# A minibinder for a fructose PTS transporter subunit IIA

The target is fructose PTS transporter subunit IIA from Bacilli, possibly a single domain of it: MEARDAIKRKLIKTNMNVTTKDEAFSELVSLLKNEGFVSDEGGFIKDIYLRESEGQTGIGNYIAIPHGKSSHVTEPAVVIGINSSEIPWETLDDNGVKVIVLFAVENDSIAAQEHL

The starting design is a 64-residue minibinder: MKKLSDSSMRILRFLYALFAKWFRRRKKSGRPTKEELLDFVDFLETLSDSDDPEEKYREWLRSQ

The site combines hydrophobic strand residues of the target, including Ile80, Val101 and Phe103, with its N-terminal segment and nearby loops. The binder meets it with two helices and their adjoining loops. All structures and outcomes here are computed, and none has been checked by experiment.

## The central patch and the second helix

The first mutant combines L15F, D42Y and L47W. Binder Leu15 rests on target Ile7 and Phe103, Asp42 forms a salt bridge with target Arg9, and Leu47 shares a backbone hydrogen bond with target Ala3. Together these substitutions yield a far looser predicted binder than the starting design. No reliable pose emerges. Added bulk or the loss of the charge pair could be responsible.

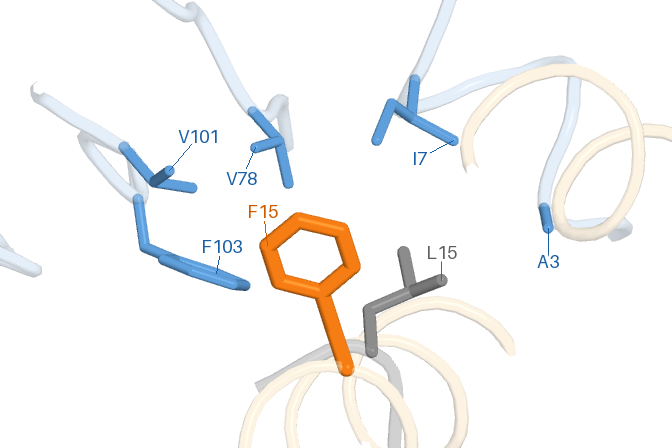
L15F, laid onto the earlier pose near target Ile7 and Phe103, with the old side chain gray, the new one orange and target residues blue. Each close-up shows one of several predicted models, with close polar atoms joined by dashes; some don't hold up in repeat predictions, and the text doesn't count them.

Consider K34S, which shortens a second-helix lysine lying against target Thr14. Relative to the best design so far, predicted affinity is sharply lowered. The model cannot place the binder with confidence. Serine's weak preference for helices may matter, since one peripheral contact hardly explains so much.

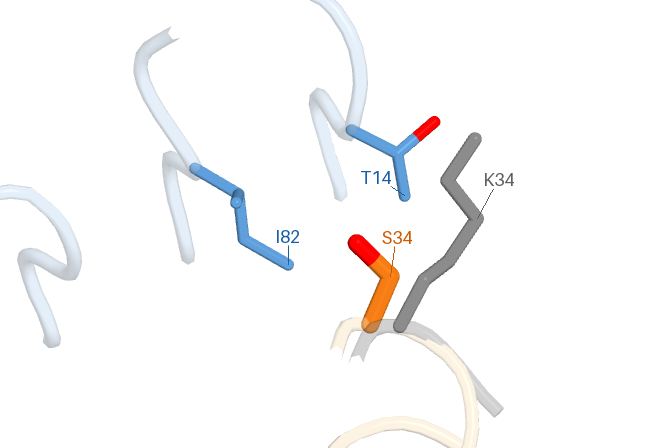
K34S beside target Thr14 and Ile82.

Binder Leu38 packs against target Arg9 and Ile12. With L38A, modelled binding weakens greatly. The pose becomes uncertain, probably because a methyl group cannot cover the nonpolar surface that leucine buries.

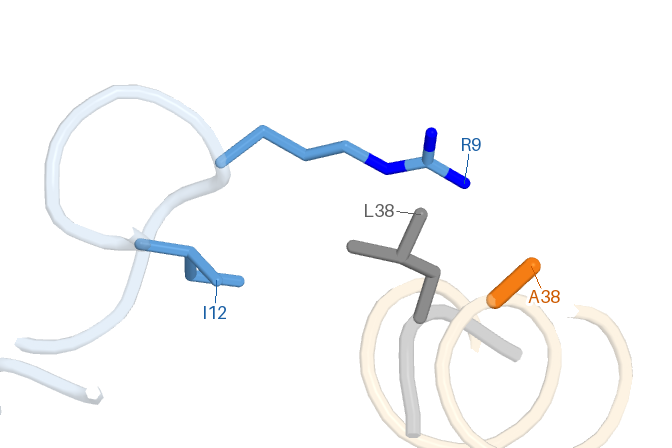
L38A, laid onto the earlier pose, with target Arg9 and Ile12.

## Along the two helices

Binder Arg13, in the first helix, has no lasting contact with the target. What R13W does is greatly reduce predicted binding. Tryptophan finds no steady partner either, and binder Arg31 loses its contact with target Ile63. The contacts leave the size of this effect unexplained.

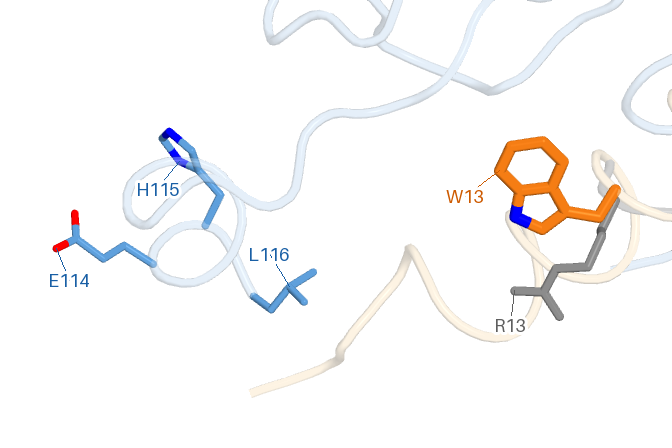
R13W with target Glu114, His115 and Leu116.

Next come S8W, L12A and V41A. Binder Ser8 grazes target Met1 and Pro76, Leu12 sits on target Pro76 and Val105, and Val41 meets target Ile7 and Ile12. In this model, the trio appears to leave the binder much worse at binding. There is no dependable pose. The alanines plausibly leave gaps, while tryptophan may crowd the edge.

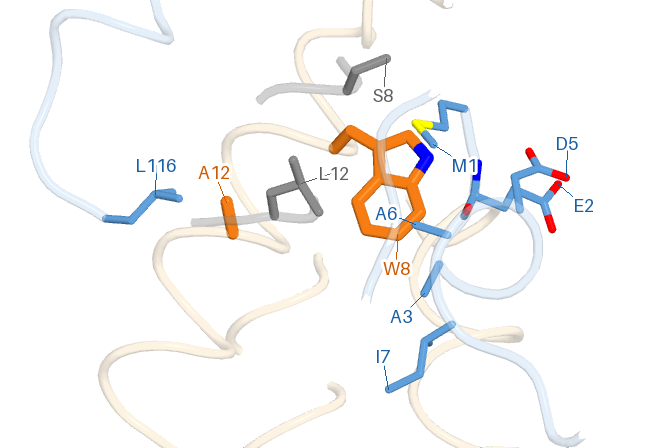
L12A and S8W, laid onto the earlier pose, with target residues including Met1, Ala3 and Ile7.

Another mutant carries Y16H, K34R and L44Y. Binder Tyr16 covers target Ile65 and Phe103, Lys34 meets target Thr14, and Leu44 touches target Ile7. Compared with the best design so far, it produces far looser predicted binding. Its placement is unresolved. Histidine may be too polar for this patch, though any of the three could be at fault.

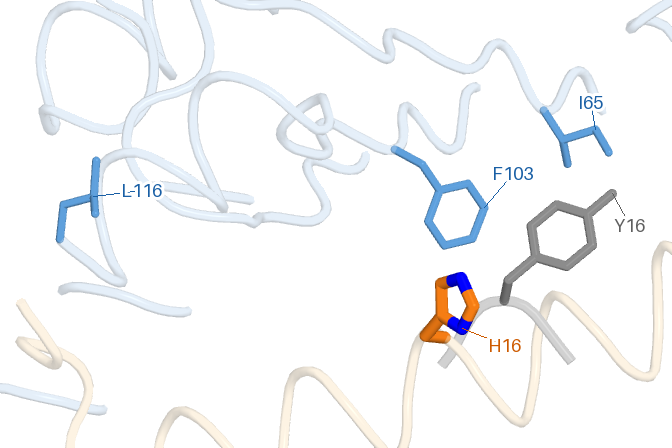
Y16H with target Ile65, Phe103 and Leu116.

Now take M9E, E45L and E59A. Binder Met9 lies on target Val105, Glu45 lies along target Arg4 and Ile7, and Glu59, in the third helix, makes no steady contact. The combination yields a much looser binder in the prediction. Glu9 forms a salt bridge with target Lys69, Leu45 keeps the old partners, and Ala59 stays clear. Elsewhere the packing shifts: binder Leu15 gains target Ala3, for example, while Leu38 loses target Arg9 and Val41 loses target Ile7. A new salt bridge need not mean a better interface.

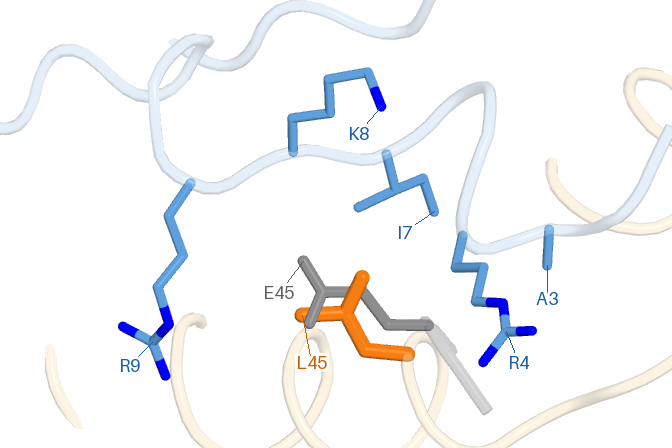
E45L with target Arg4, Ile7 and their neighbours.

Consider M9L, R13M and Y16I, all in the first helix. Binder Met9 touches target Val105, Arg13 has no steady partner, and Tyr16 touches target Ile65 and Phe103. Expected affinity falls steeply, and no trustworthy pose results. Isoleucine may be a poor stand-in for a flat ring, but its effect is not isolated.

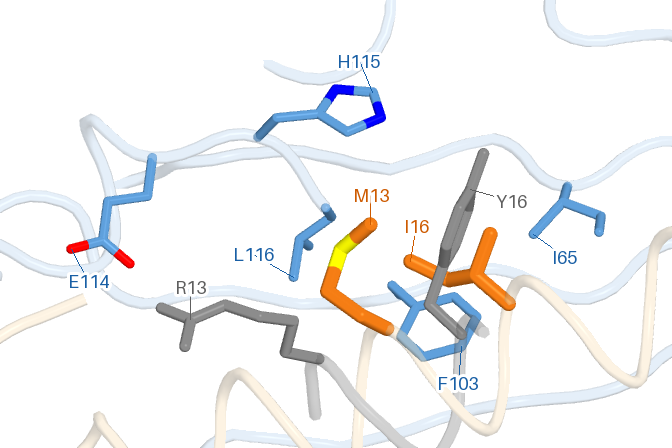
Y16I and R13M, laid onto the earlier pose, with target Ile65, Phe103 and Glu114 to Leu116.

Binder Phe19 sits centrally, against target Ile7, Ile80 and Val101. With F19I, predicted binding weakens severely. The binder has no settled pose. Both residues are hydrophobic, so shape probably matters: the shorter, branched isoleucine may fail to span the same surface.

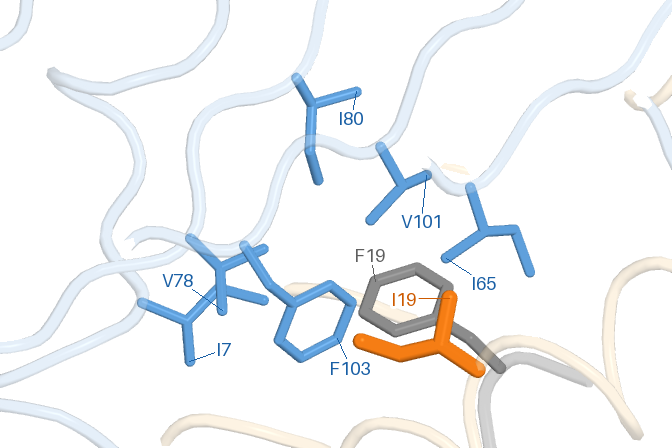
F19I, laid onto the earlier pose, among target Ile7, Ile80, Val101 and Phe103.

## The target's N-terminus and the surrounding surface

The next mutant joins I11M, R31G and L38D. Binder Ile11 packs on target Met1, Glu2 and Ala3. Arg31, in a loop, lies against target Ile63, Val99 and the like-charged Lys98, and Leu38 meets target Arg9 and Ile12. What the set does is markedly reduce modelled binding. Met11 retains only target Ala3, Gly31 just brushes target Tyr62, and Asp38 has no steady partner. Binder Phe19 and Phe23 also lose some packing. The result fits with L38A in suggesting a need for nonpolar bulk at position 38, though the glycine may contribute.

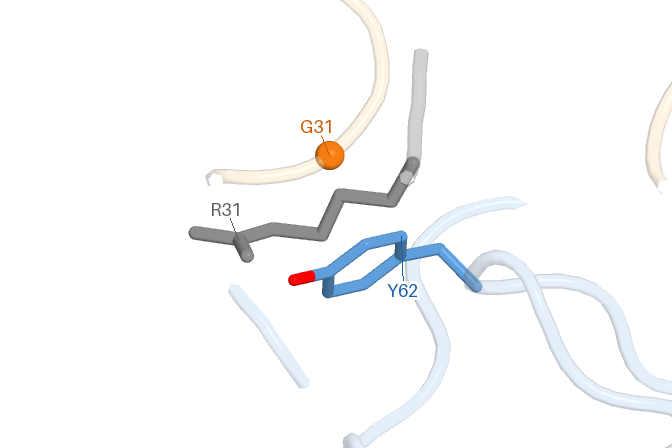
R31G near target Tyr62, with the old binder laid onto the new pose.

L12F enlarges the binder leucine that rests on target Pro76 and Val105. In this model, it appears to leave the binder no better or worse at binding. The ring reaches target His67, Phe103 and Val105, and binder Ser8 gains a hydrogen bond to the backbone of target Glu106, but Leu47 loses its bond to target Ala3. Gains and losses seem to cancel, and the substitution is not kept.

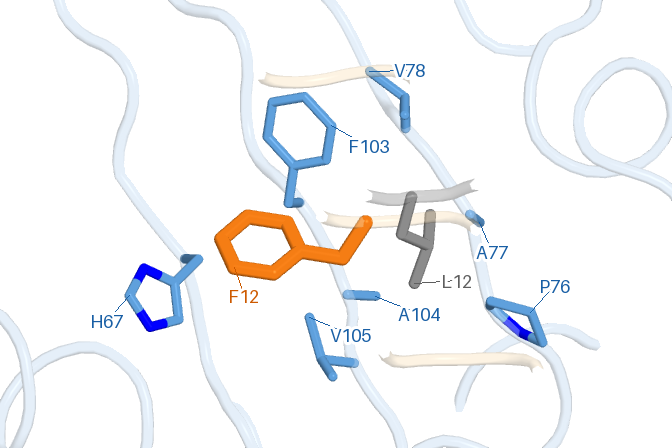
L12F with target His67, Pro76, Phe103 and Val105.

L15E replaces the binder leucine lying on target Ile7 and Phe103. Compared with the best design so far, it produces much looser computed binding. No convincing pose remains. Burying a carboxylate against nonpolar side chains would cost it its water and offer no partner in return.

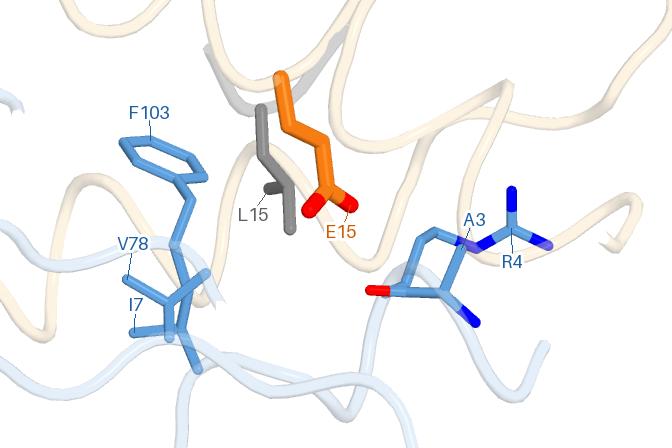
L15E with target Ile7, Val78 and Phe103.

I11M is now tried alone, where binder Ile11 meets target Met1, Glu2 and Ala3. It yields a tighter predicted binder, which becomes the best design so far and the basis for what follows. The partners are unchanged, so the contacts do not explain the gain. Flexible, unbranched methionine may fit the chain end better, or suit the helix better. Its earlier appearance alongside R31G and L38D shows how a group can hide a useful substitution.

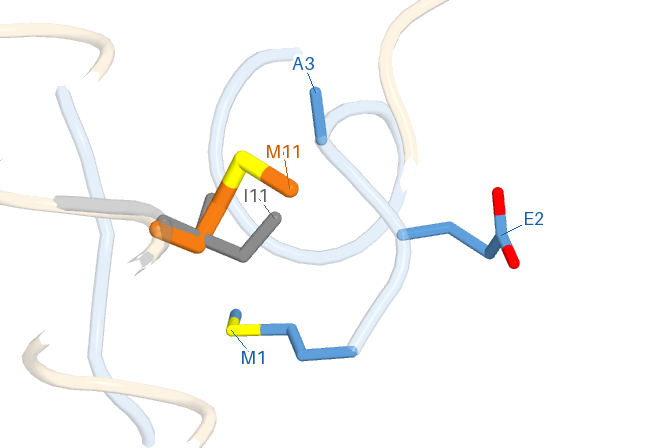
I11M against target Met1, Glu2 and Ala3.

Consider S8E, where the binder's serine only skims target Met1 and Pro76. Relative to the I11M design, predicted affinity is greatly lowered. Glutamate packs on both residues but comes close to target Glu75 and Glu106, and binder Met9 loses target Val105. Repulsion between like charges probably outweighs the gains, which include a salt bridge from binder Glu45 to target Arg9.

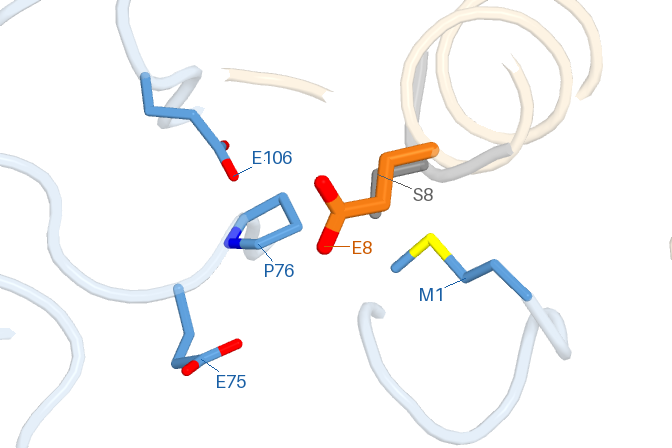
S8E with target Met1, Glu75, Pro76 and Glu106.

Binder Arg62, in the third helix, has no steady contact with the target. With R62A, modelled binding holds about level. Alanine makes no lasting contact either, as expected this far from the site, and it is not carried forward.

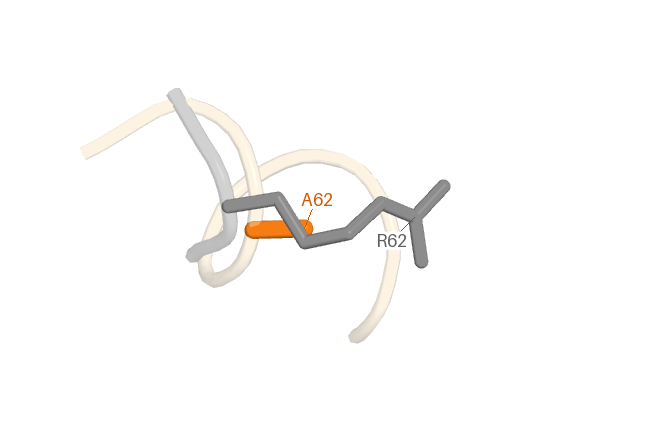
R62A, with no target residue close enough to be drawn.

## The flanks of the hydrophobic patch

One mutant combines S8E, R24T and K34N. Binder Ser8 lightly touches target Met1 and Pro76, Arg24 has no steady partner, and Lys34 lies on target Thr14. What these substitutions do is cut predicted binding drastically. The pose is undetermined. S8E is damaging even alone, so this says little about the other two.

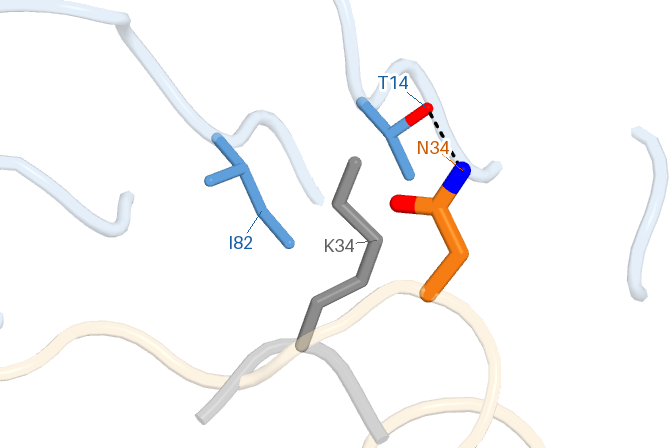
K34N beside target Thr14 and Ile82.

Then come M9L, Y16F and K34F. Binder Met9 contacts target Val105, Tyr16 contacts target Ile65 and Phe103, and Lys34 contacts target Thr14. In this model, they appear to leave the binder far worse at binding. No credible pose is found. Phenylalanine keeps the ring at position 16, but whether the missing hydroxyl matters cannot be told from this group.

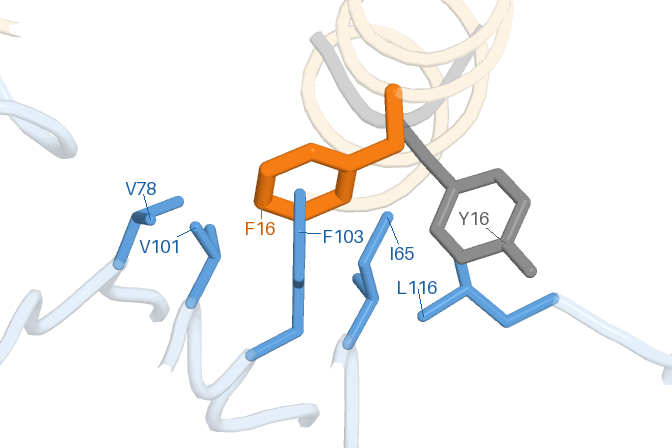
Y16F, laid onto the earlier pose, with target Ile65, Val101 and Phe103.

Now take L15A, F23Y and L44Q. Binder Leu15 at this stage rests on target Phe103, Phe23 nestles among target Ile59, Ile63, Ile65 and Val101, and Leu44 meets target Ile7. Against the best design so far, the mutant produces much looser predicted binding. It cannot be positioned reliably. Each substitution removes nonpolar surface or adds polarity at a hydrophobic contact, so all are suspects.

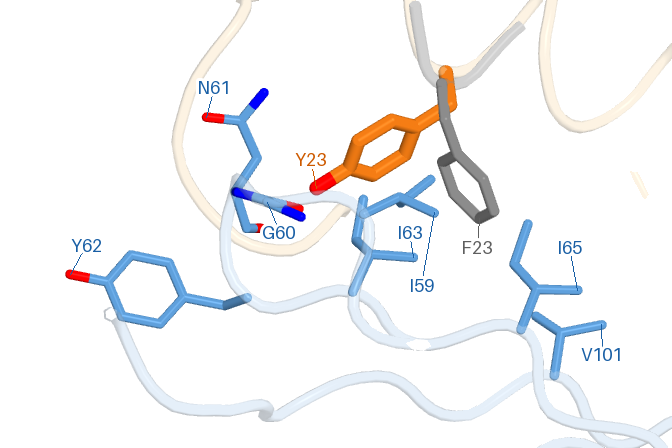
F23Y, laid onto the earlier pose, among target Ile59, Ile63, Ile65 and Val101.

Another mutant brings together M9A, K34N and E45M. Binder Met9 touches target Val105, Lys34 touches target Thr14, and Glu45 now only grazes target Ala3, Arg4, Ile7, Lys8 and Arg9. The combination yields a tighter predicted binder, and all three substitutions are kept. Ala9 has no steady contact, and Asn34 only brushes target Thr14 and Ile82. Met45 packs on target Arg4 and Ile7, while binder Phe19 gains target Phe103. Better nonpolar packing is a plausible reason, but no single substitution can take the credit.

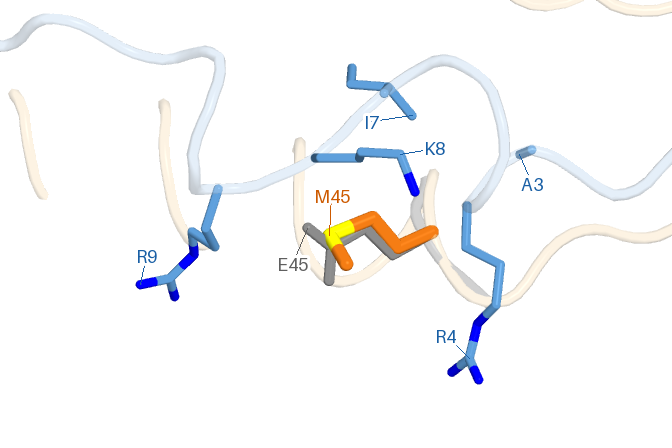
E45M with target Arg4, Ile7 and their neighbours.

## The whole interface

The best design overall carries M9A, I11M, K34N and E45M. It has a confidently modelled interface and is predicted to bind far better than the start.

Its sequence is: MKKLSDSSARMLRFLYALFAKWFRRRKKSGRPTNEELLDFVDFLMTLSDSDDPEEKYREWLRSQ

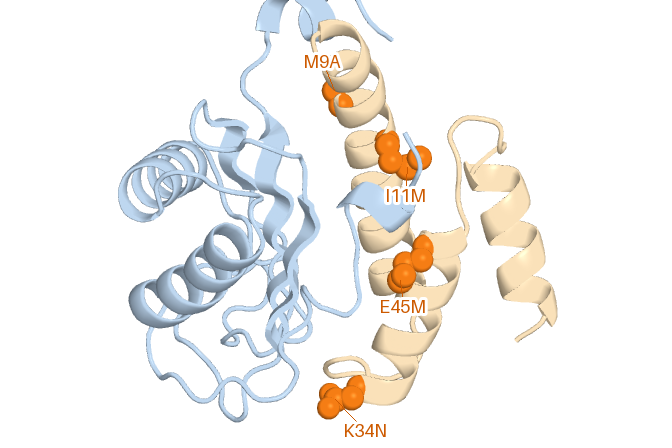
The final complex, with the target pale blue, the binder pale orange and side chains that differ from the start as orange spheres.

The predictions favor a hydrophobic first-helix face, with binder Leu15, Tyr16, Phe19 and Phe23 covering target Ile65, Ile80, Val101, Phe103 and their neighbours. Single substitutions support a ring at position 19 and a nonpolar residue at 15, whereas positions 16 and 23 are tested only in groups. Position 12 accepts leucine or phenylalanine, and methionine is preferred to isoleucine at 11, against the target's N-terminus.

On the second helix, the predictions favor leucine at 38, with Val41 and Met45 extending the packing over target Ile7 and Ile12. Binder Asp42 pairs with target Arg9, and the following loop hydrogen-bonds to the backbone of target Met1 and Ala3, though these bonds are never tested alone. Close packing at binder positions 9 and 34 appears dispensable, at least in the final combination.

The models disfavor shrinking the binder's nonpolar anchors, burying charge at position 15, and placing an acid at position 8 near target Glu75 and Glu106. They also disfavor serine at 34 and tryptophan at 13, a reminder that a position with little contact is not always free to change.